# Side-chain substitutions in a minibinder against a Streptomyces protein kinase

## The starting interface

The starting design is a helical, 66-residue minibinder modelled against a Streptomyces protein kinase, whose sequence here may represent a single domain. All structures and binding effects described are computational predictions, not experimental findings.

Target sequence: MPLPAFARDWTETRWDRFAATSSETGLFRGDTLLHTDINPSNMLVAGRRVWAVDWAWPTRGAGFIAPALLVVQLLASGHTPAEAEKWAARIPAWREAEPEAVDAFAAAGLRMYRERTRRRPAEEWLTVMVRAYGAWTSHRGVGVPPASAGV

Starting binder sequence: MSVKERFKRLITKKGLESWFKSKGLDIDEIVETMSDEQLVLLLMYVFLKNGVPPDKELIELFVEVF

The predicted pose of the binder on its target:
Amino acid sequence: MPLPAFARDWTETRWDRFAATSSETGLFRGDTLLHTDINPSNMLVAGRRVWAVDWAWPTRGAGFIAPALLVVQLLASGHTPAEAEKWAARIPAWREAEPEAVDAFAAAGLRMYRERTRRRPAEEWLTVMVRAYGAWTSHRGVGVPPASAGV
Amino acid sequence: MSVKERFKRLITKKGLESWFKSKGLDIDEIVETMSDEQLVLLLMYVFLKNGVPPDKELIELFVEVF
């Protein structure tokens, strides 16, 4: 069934502004439908129906993104990067991904969570995510300079 | 066992029904309307928000669905 016309513009762009360069954003493109924007608030708007039209609209992006999010959550829960990536490697879309794309995604994720933590420093789960992405980028050999030293 | 049944089992196993109730969410309606991928991603989100590490069953479900 074709998507509605307005849904055709839902390219997955959440990580784009955290890419090192604009050309890196091409590494996050793809035709895989991603159901990665779960928002429980949208479920409450739907009343007794679980989902309103606006919750969790799929986006189109690179196929490795879903297994990459599994990697990060396993890191956040205490798995090593090698263990987490071993699980992800059971997923074909991970195995098909260019290492450069995964590297760029991990770096963009670290930049994203550093900014989120700066904006909400009392939220410990954000700090956990910064540590997870930090361990992941280190494991992959990707240098991500810290944010500027200003307070 | 279906993804829907495994979703409910994992929620019960980890005692997370109260989280869904606190958000006004009906688990039976969720499993009847969400795709398998959405159910797995919701599980990952709920585990994270509640500080519950993904167990092997959840990780295997993720791998099977994706």
């Amino acid at each position: 069934m074709p998507l509605p016309a307005f849904a055709r513009d839902w390219t997955e762009t959440r990580w784009d502004r955290f890419a090192a360069t604009s050309s890196e954003t091409g590494l996050f493109r793809g035709d895989t439908l991603l159901h990665t924007d779960i928002n429980p608030s949208n479920m409450l708007v739907a009343g007794r129906r679980v989902w309103a039209v606006d919750w969790a609209w799929p986006t189109r992006g690179a196929g490795f993104i879903a297994p990459a999010l599994l990697v990060v959550q396993l890191l956040a829960s205490g798995h090593t990067p090698a263990e987490a990536e071993k699980w992800a490697a059971r997923i074909p879309a991970w195995r098909e991904a260019e290492p450069e794309a995964v590297d760029a995604f991990a770096a963009a994720g670290l930049r994203m969570y550093r900014e989120r933590t700066r904006r909400r420093p009392a939220e410990e789960w954000l700090t956990v995510m910064v540590r997870a992405y930090g361990a992941w980028t280190s494991h992959r050999g990707v240098g991500v300079p810290p944010a500027s030293a200003g307070v | 066992m279906s993804v829907k049944e495994r979703f409910k089992r994992l929620i019960t196993k980890k005692g997370l029904e109260s989280w869904f109730k606190s958000k006004g969410l009906d688990i039976d309606e969720i499993v009847e309307t969400m795709s398998d991928e959405q159910l797995v991603l919701l599980l990952m989100y709920v585990f994270l928000k509640n500080g519950v590490p993904p167990d092997k069953e959840l990780i295997e479900l993720f791998v099977e669905v994706f």

Binder helix 3 and its flanking loops lie against target Met43, Val50, Trp51 and Trp55. Helix 4 runs past target His35, Pro40, Leu70 and Gln73, while helix 5 and its adjoining loops cover a largely nonpolar surface formed by target Ala66, Leu70, Leu74, Trp87 and Ile91.

Each trial modifies the working design, meaning the best design so far. Residues belong to the binder unless identified as the target's.

## Helices 3 to 5 and their connecting loops

Trial 1 combines Gln38Lys and Glu60Gln. Gln38 in helix 4 touches target His35 and Trp55, and Glu60 in helix 5 touches target Trp87. Computationally, the variant binds far less favorably than the starting design. Lys38 keeps only target His35 and Gln60 has no stable partner, so lost packing or the more positive charge may be responsible.

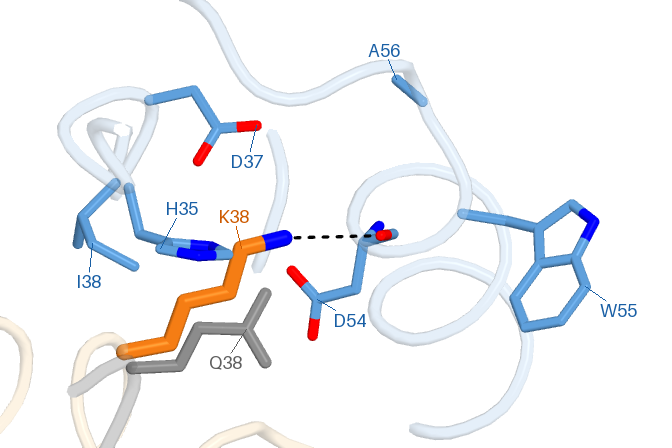
Gln38Lys near target His35 and Trp55, with the old side chain gray, the new one orange and target residues blue. Throughout, dashed lines are the polar contacts of just the one model drawn; the discussion ignores those that don't recur across predictions.

Trial 2 introduces Phe47Tyr, where helix 4 grazes target Gln73, and Lys56Phe, where helix 5 meets target Trp87. With these substitutions, predicted affinity falls. Both new residues keep those partners, but the binder shifts and Tyr45 leaves target Pro40, suggesting that the cost arises elsewhere in the interface.

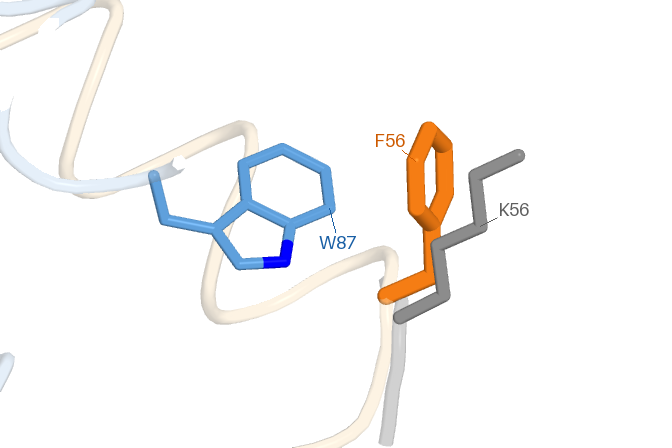
Lys56Phe beside target Trp87.

Trial 3 pairs Leu25Asn with Glu29Lys. Loop residue Leu25 rests on target Met43, while Glu29 in helix 3 touches target Arg48 and forms a salt bridge with target Arg49. The pair counts as a loss for predicted binding. Asn25 only brushes the target and Lys29 disengages, plausibly reflecting reduced nonpolar packing and a positive charge placed near arginines.

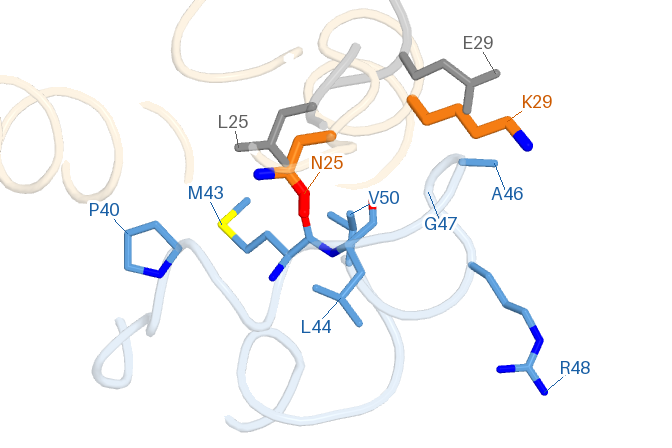
Leu25Asn and Glu29Lys near target Met43, Arg48 and Val50.

Trial 4 combines Met34Phe and Lys49Glu. Loop residue Met34 contacts target Trp51 and Trp55, and Lys49 in helix 4 grazes target Trp125. In the model, the variant binds more favorably than the working design, and both substitutions are carried forward. Phe34 keeps both tryptophans and adds target Ala52, although Met44 loses its backbone hydrogen bond to target Gln73. Glu49 has no stable contact, making aromatic packing a plausible, though not isolated, source of the gain.

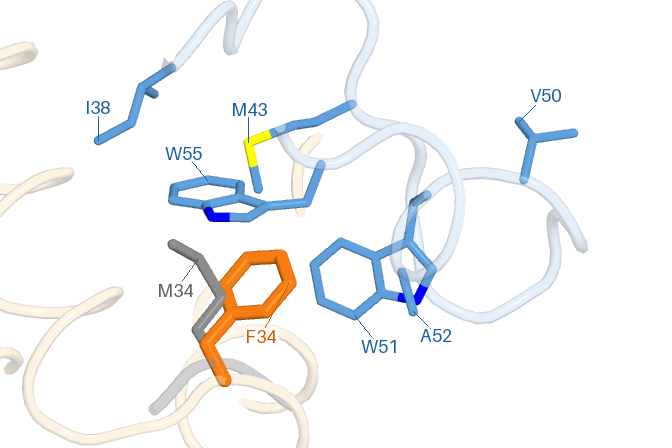
Met34Phe among target Trp51, Ala52 and Trp55.

Trial 5 introduces Gln38Met, facing target His35 and Trp55, and Ile59Leu, where helix 5 lies on target Leu74 and Trp87. The binder's computed affinity falls sharply. Both positions retain their partners, so the contacts do not explain the result.

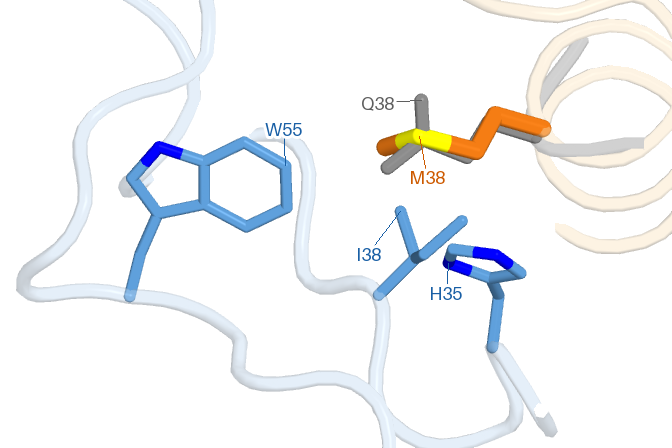
Gln38Met near target His35, Ile38 and Trp55.

## The target Trp87 surface and the Pro40 side

Trial 6 combines Glu60Asp and Val63Ala in helix 5. In the working design, Glu60 touches target Trp87 and now forms a salt bridge with target Arg90, while Val63 contacts target Trp87, Arg90 and Ile91. The pair is a heavy loss for predicted binding. The variant cannot be placed reliably; the shorter side chains may fail to reach this surface.

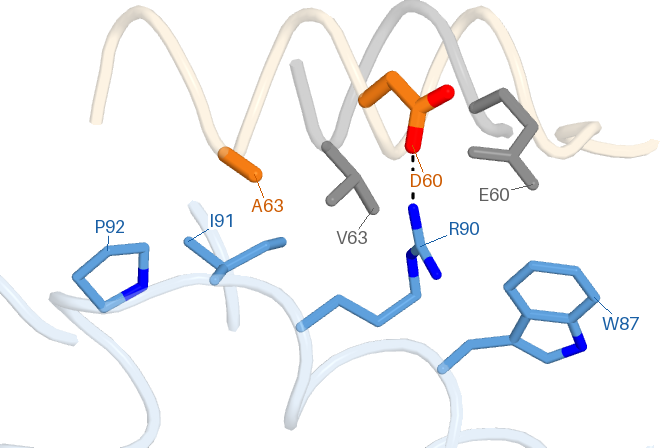
Val63Ala and Glu60Asp near target Trp87, Arg90 and Ile91.

Trial 7 pairs Gln38Met with Glu60Ala, altering the glutamine on target His35 and Trp55 and the glutamate on target Trp87 and Arg90. Computationally, binding is much less favorable than in the working design. No dependable pose emerges. Alanine cannot form the salt bridge, but Gln38Met also appears in trial 5 and may share responsibility.

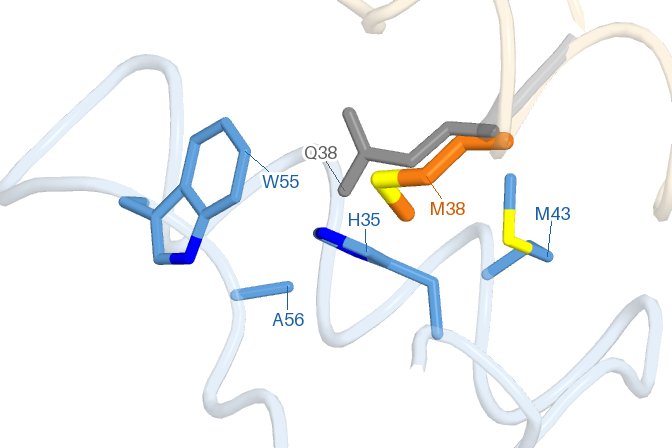
Gln38Met near target His35, Met43 and Trp55.

Trial 8 introduces Tyr45Ser, where helix 4 meets target Pro40, and Pro54Phe, where a loop meets target Leu74. With this modification, expected affinity drops steeply. Ser45 still touches target Pro40, whereas Phe54 moves to target Gln73. Serine offers less surface than tyrosine, and removing proline may loosen the loop leading into helix 5.

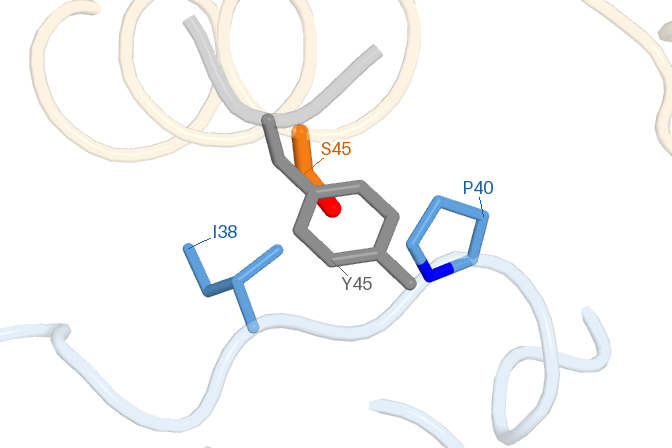
Tyr45Ser beside target Ile38 and Pro40.

Trial 9 combines Leu25Met and Glu29Phe. Leu25 rests on target Met43, while Glu29 has no persistent contact in the working design. The combination is a setback for predicted binding. Met25 adds target Ile38 and Phe29 finds no partner. The binder shifts, drawing helix 4 off target His35 and Pro40, which may outweigh its new contacts with target Leu33 and Leu34.

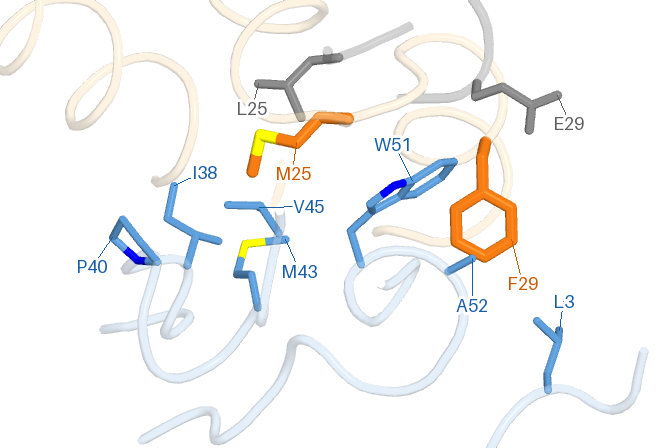
Leu25Met and Glu29Phe near target Ile38, Met43 and Trp51.

Trial 10 pairs Lys56Arg with Glu60Thr. Both original residues lie against target Trp87, and Glu60 also pairs with target Arg90. The modelled variant binds less favorably than the working design. Arg56 keeps the tryptophan contact, but Thr60 scarcely reaches it and forms no salt bridge, pointing to position 60 as the likelier cause.

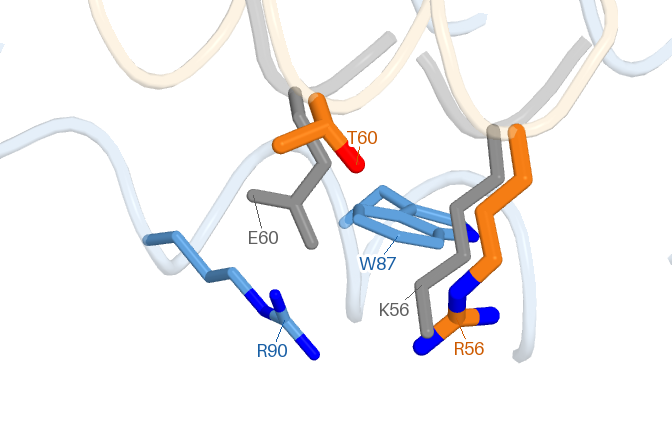
Glu60Thr and Lys56Arg beside target Trp87 and Arg90.

## The nonpolar patch around target Leu70

Trial 11 introduces Ile30Arg and Phe62Leu. Ile30 in helix 3 touches target Trp51, and Phe62 in helix 5 sits among target Ala66, Leu70 and Ile91. Predicted affinity declines greatly, and the binder's position becomes uncertain. Either a charge at a nonpolar contact or poorer filling by leucine could account for this.

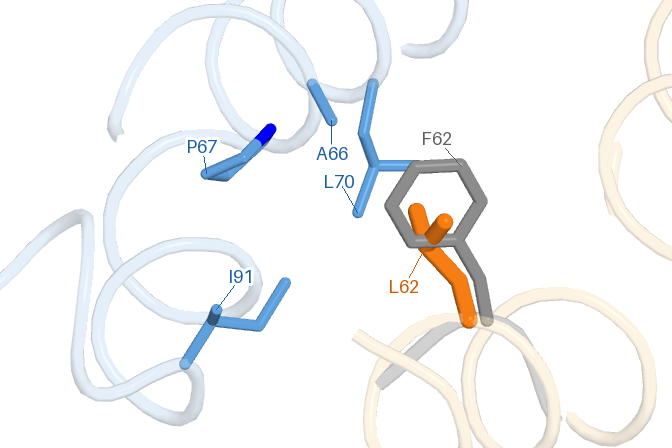
Phe62Leu near target Ala66, Leu70 and Ile91, with the variant superposed on the earlier design's pose.

Trial 12 combines Phe34Thr and Phe62Trp, replacing one ring on target Trp51, Ala52 and Trp55 and another on the target Leu70 patch. The pair amounts to a large loss for predicted binding. No reliable arrangement is found. Tryptophan may be too bulky for the patch, and threonine too small and polar to cover the target's tryptophans.

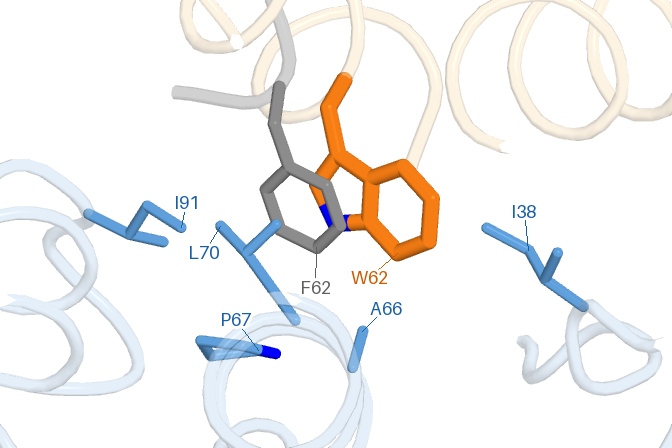
Phe62Trp near target Ala66, Pro67, Leu70 and Ile91.

Trial 13 pairs Met44Asn, where helix 4 touches target Gln73, with Phe62Tyr on the same nonpolar patch. Computationally, this binder compares very unfavorably with the working design. Its pose is again unresolved. Burying a tyrosine hydroxyl could be costly, as could giving up the reach of methionine.

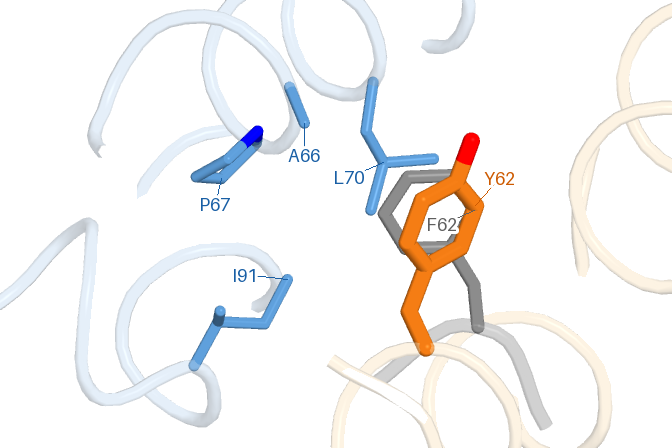
Phe62Tyr near target Ala66, Pro67, Leu70 and Ile91.

## From target His35 and Trp51 across to helix 5

Trial 14 introduces Glu29Gln, at a position without a stable partner, and Glu60Arg, facing target Trp87 and Arg90. With these changes, computed affinity falls sharply. Gln29 reaches target Met43, but Arg60 disengages, the binder shifts and Gln38 leaves target His35 and Trp55. Repulsion between Arg60 and target Arg90 is a likely contributor.

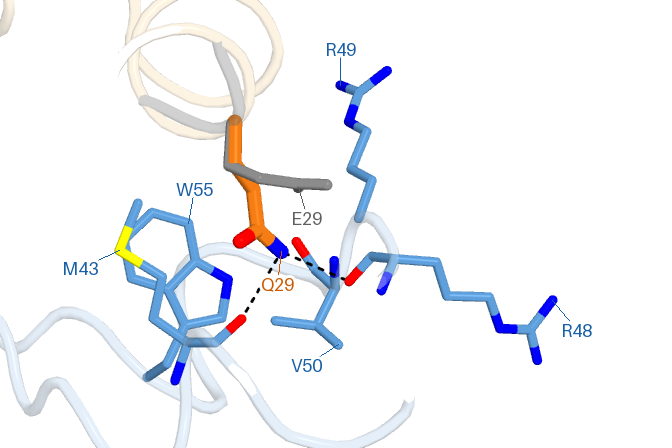
Glu29Gln near target Met43, Arg48 and Arg49, with the old binder superposed on the new pose.

Trial 15 combines Thr33Asn and Leu41Met. Thr33 in helix 3 makes no persistent contact, and Leu41 in helix 4 touches target His35 and Ile38. The pair is a large win for predicted binding, and both substitutions are carried forward. Asn33 reaches target Trp51, and Met41 keeps target His35. Elsewhere, Met44 regains its backbone hydrogen bond to target Gln73, Pro54 adds that same glutamine and Phe62 adds target Pro67, although Gln38 leaves target Trp55 and Phe34 disengages. The binder appears to seat better overall, but neither substitution can be credited alone.

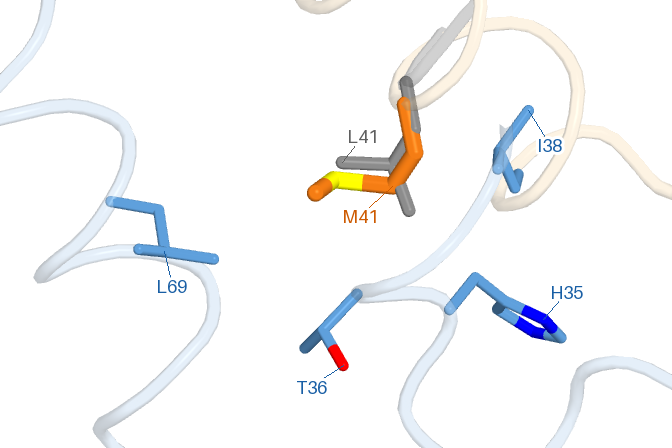
Leu41Met near target His35, Thr36 and Ile38.

Trial 16 pairs Phe34Leu, at the now unengaged loop position, with Lys56Ile, against target Trp87. In the model, the variant binds comparably to the working design, which is kept unchanged. Leu34 touches target Trp55 and Ile56 retains target Trp87, suggesting that both sites accept aliphatic side chains in this setting.

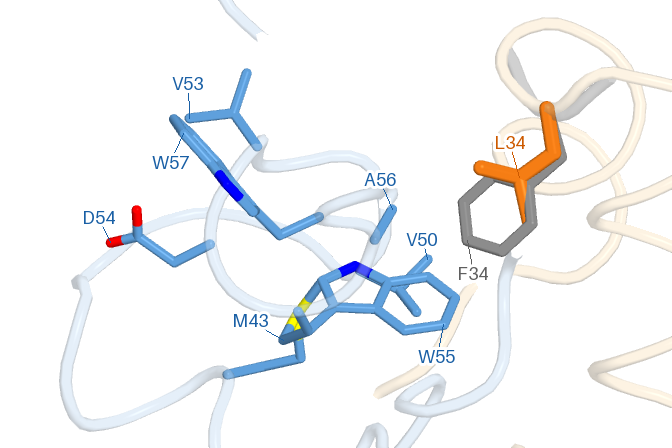
Phe34Leu near target Met43, Val50 and Trp55.

Trial 17 introduces Tyr45Asn, facing target Pro40, and Val63Ala, facing target Arg90 and Ile91. The modified binder's expected affinity decreases. Asn45 loses its partner, Ala63 keeps only target Ile91, and the pose shifts, taking Gln38 and Met41 off target His35. The smaller side chains probably hold the helices in place less well.

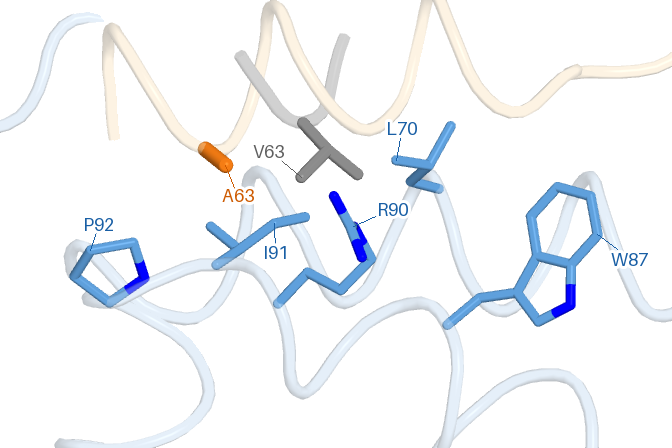
Val63Ala near target Trp87, Arg90 and Ile91.

Trial 18 combines Phe34Met and Pro54Leu, both in loops. Phe34 lacks a stable partner, while Pro54 lies on target Gln73 and Leu74. The pair counts as a loss for predicted binding. Met34 touches target Met43 and Leu54 keeps both partners, so the contacts offer no explanation, though proline's backbone rigidity may matter.

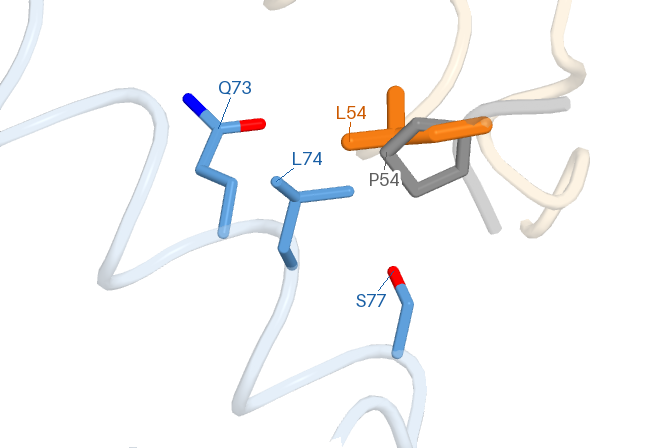
Pro54Leu beside target Gln73, Leu74 and Ser77.

## The whole interface

The best design overall carries Thr33Asn, Met34Phe, Leu41Met and Lys49Glu. It is predicted to bind far better than the starting design, with a confidently modelled interface.

Final binder sequence: MSVKERFKRLITKKGLESWFKSKGLDIDEIVENFSDEQLVMLLMYVFLENGVPPDKELIELFVEVF

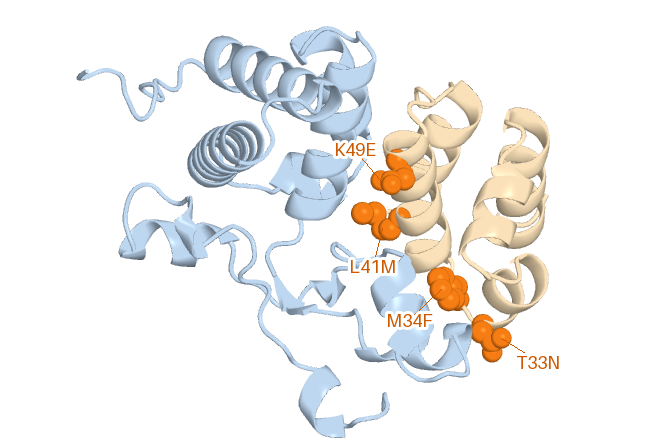
The final complex, with the target pale blue, the binder pale orange and side chains that differ from the start as orange spheres.

Because every trial changes two residues, preferences at single positions remain inferences. In helix 5, the predictions favor Phe62 on target Ala66, Pro67, Leu70 and Ile91, flanked by the branched nonpolar Ile59 and Val63. They also favor glutamate at position 60, long enough to lie on target Trp87 and pair with target Arg90.

Across the rest of the interface, they favor Gln38 and Met41 on target His35, Met44 on target Leu70 and Gln73, aromatic Tyr45 on target Pro40, and rigid Pro54 beside target Leu74. Leu25 on target Met43 and Asn33 on target Trp51 complete the surface. Positions 34 and 56 appear more permissive, accepting leucine and isoleucine together.

The predictions disfavor resizing Phe62 or adding a hydroxyl to it, shortening Glu60 or changing its charge, shrinking Tyr45 or Val63, and replacing Leu25, Gln38 or Pro54. They also give no advantage to new peripheral contacts that come with helix 4 slipping on target His35 or Pro40.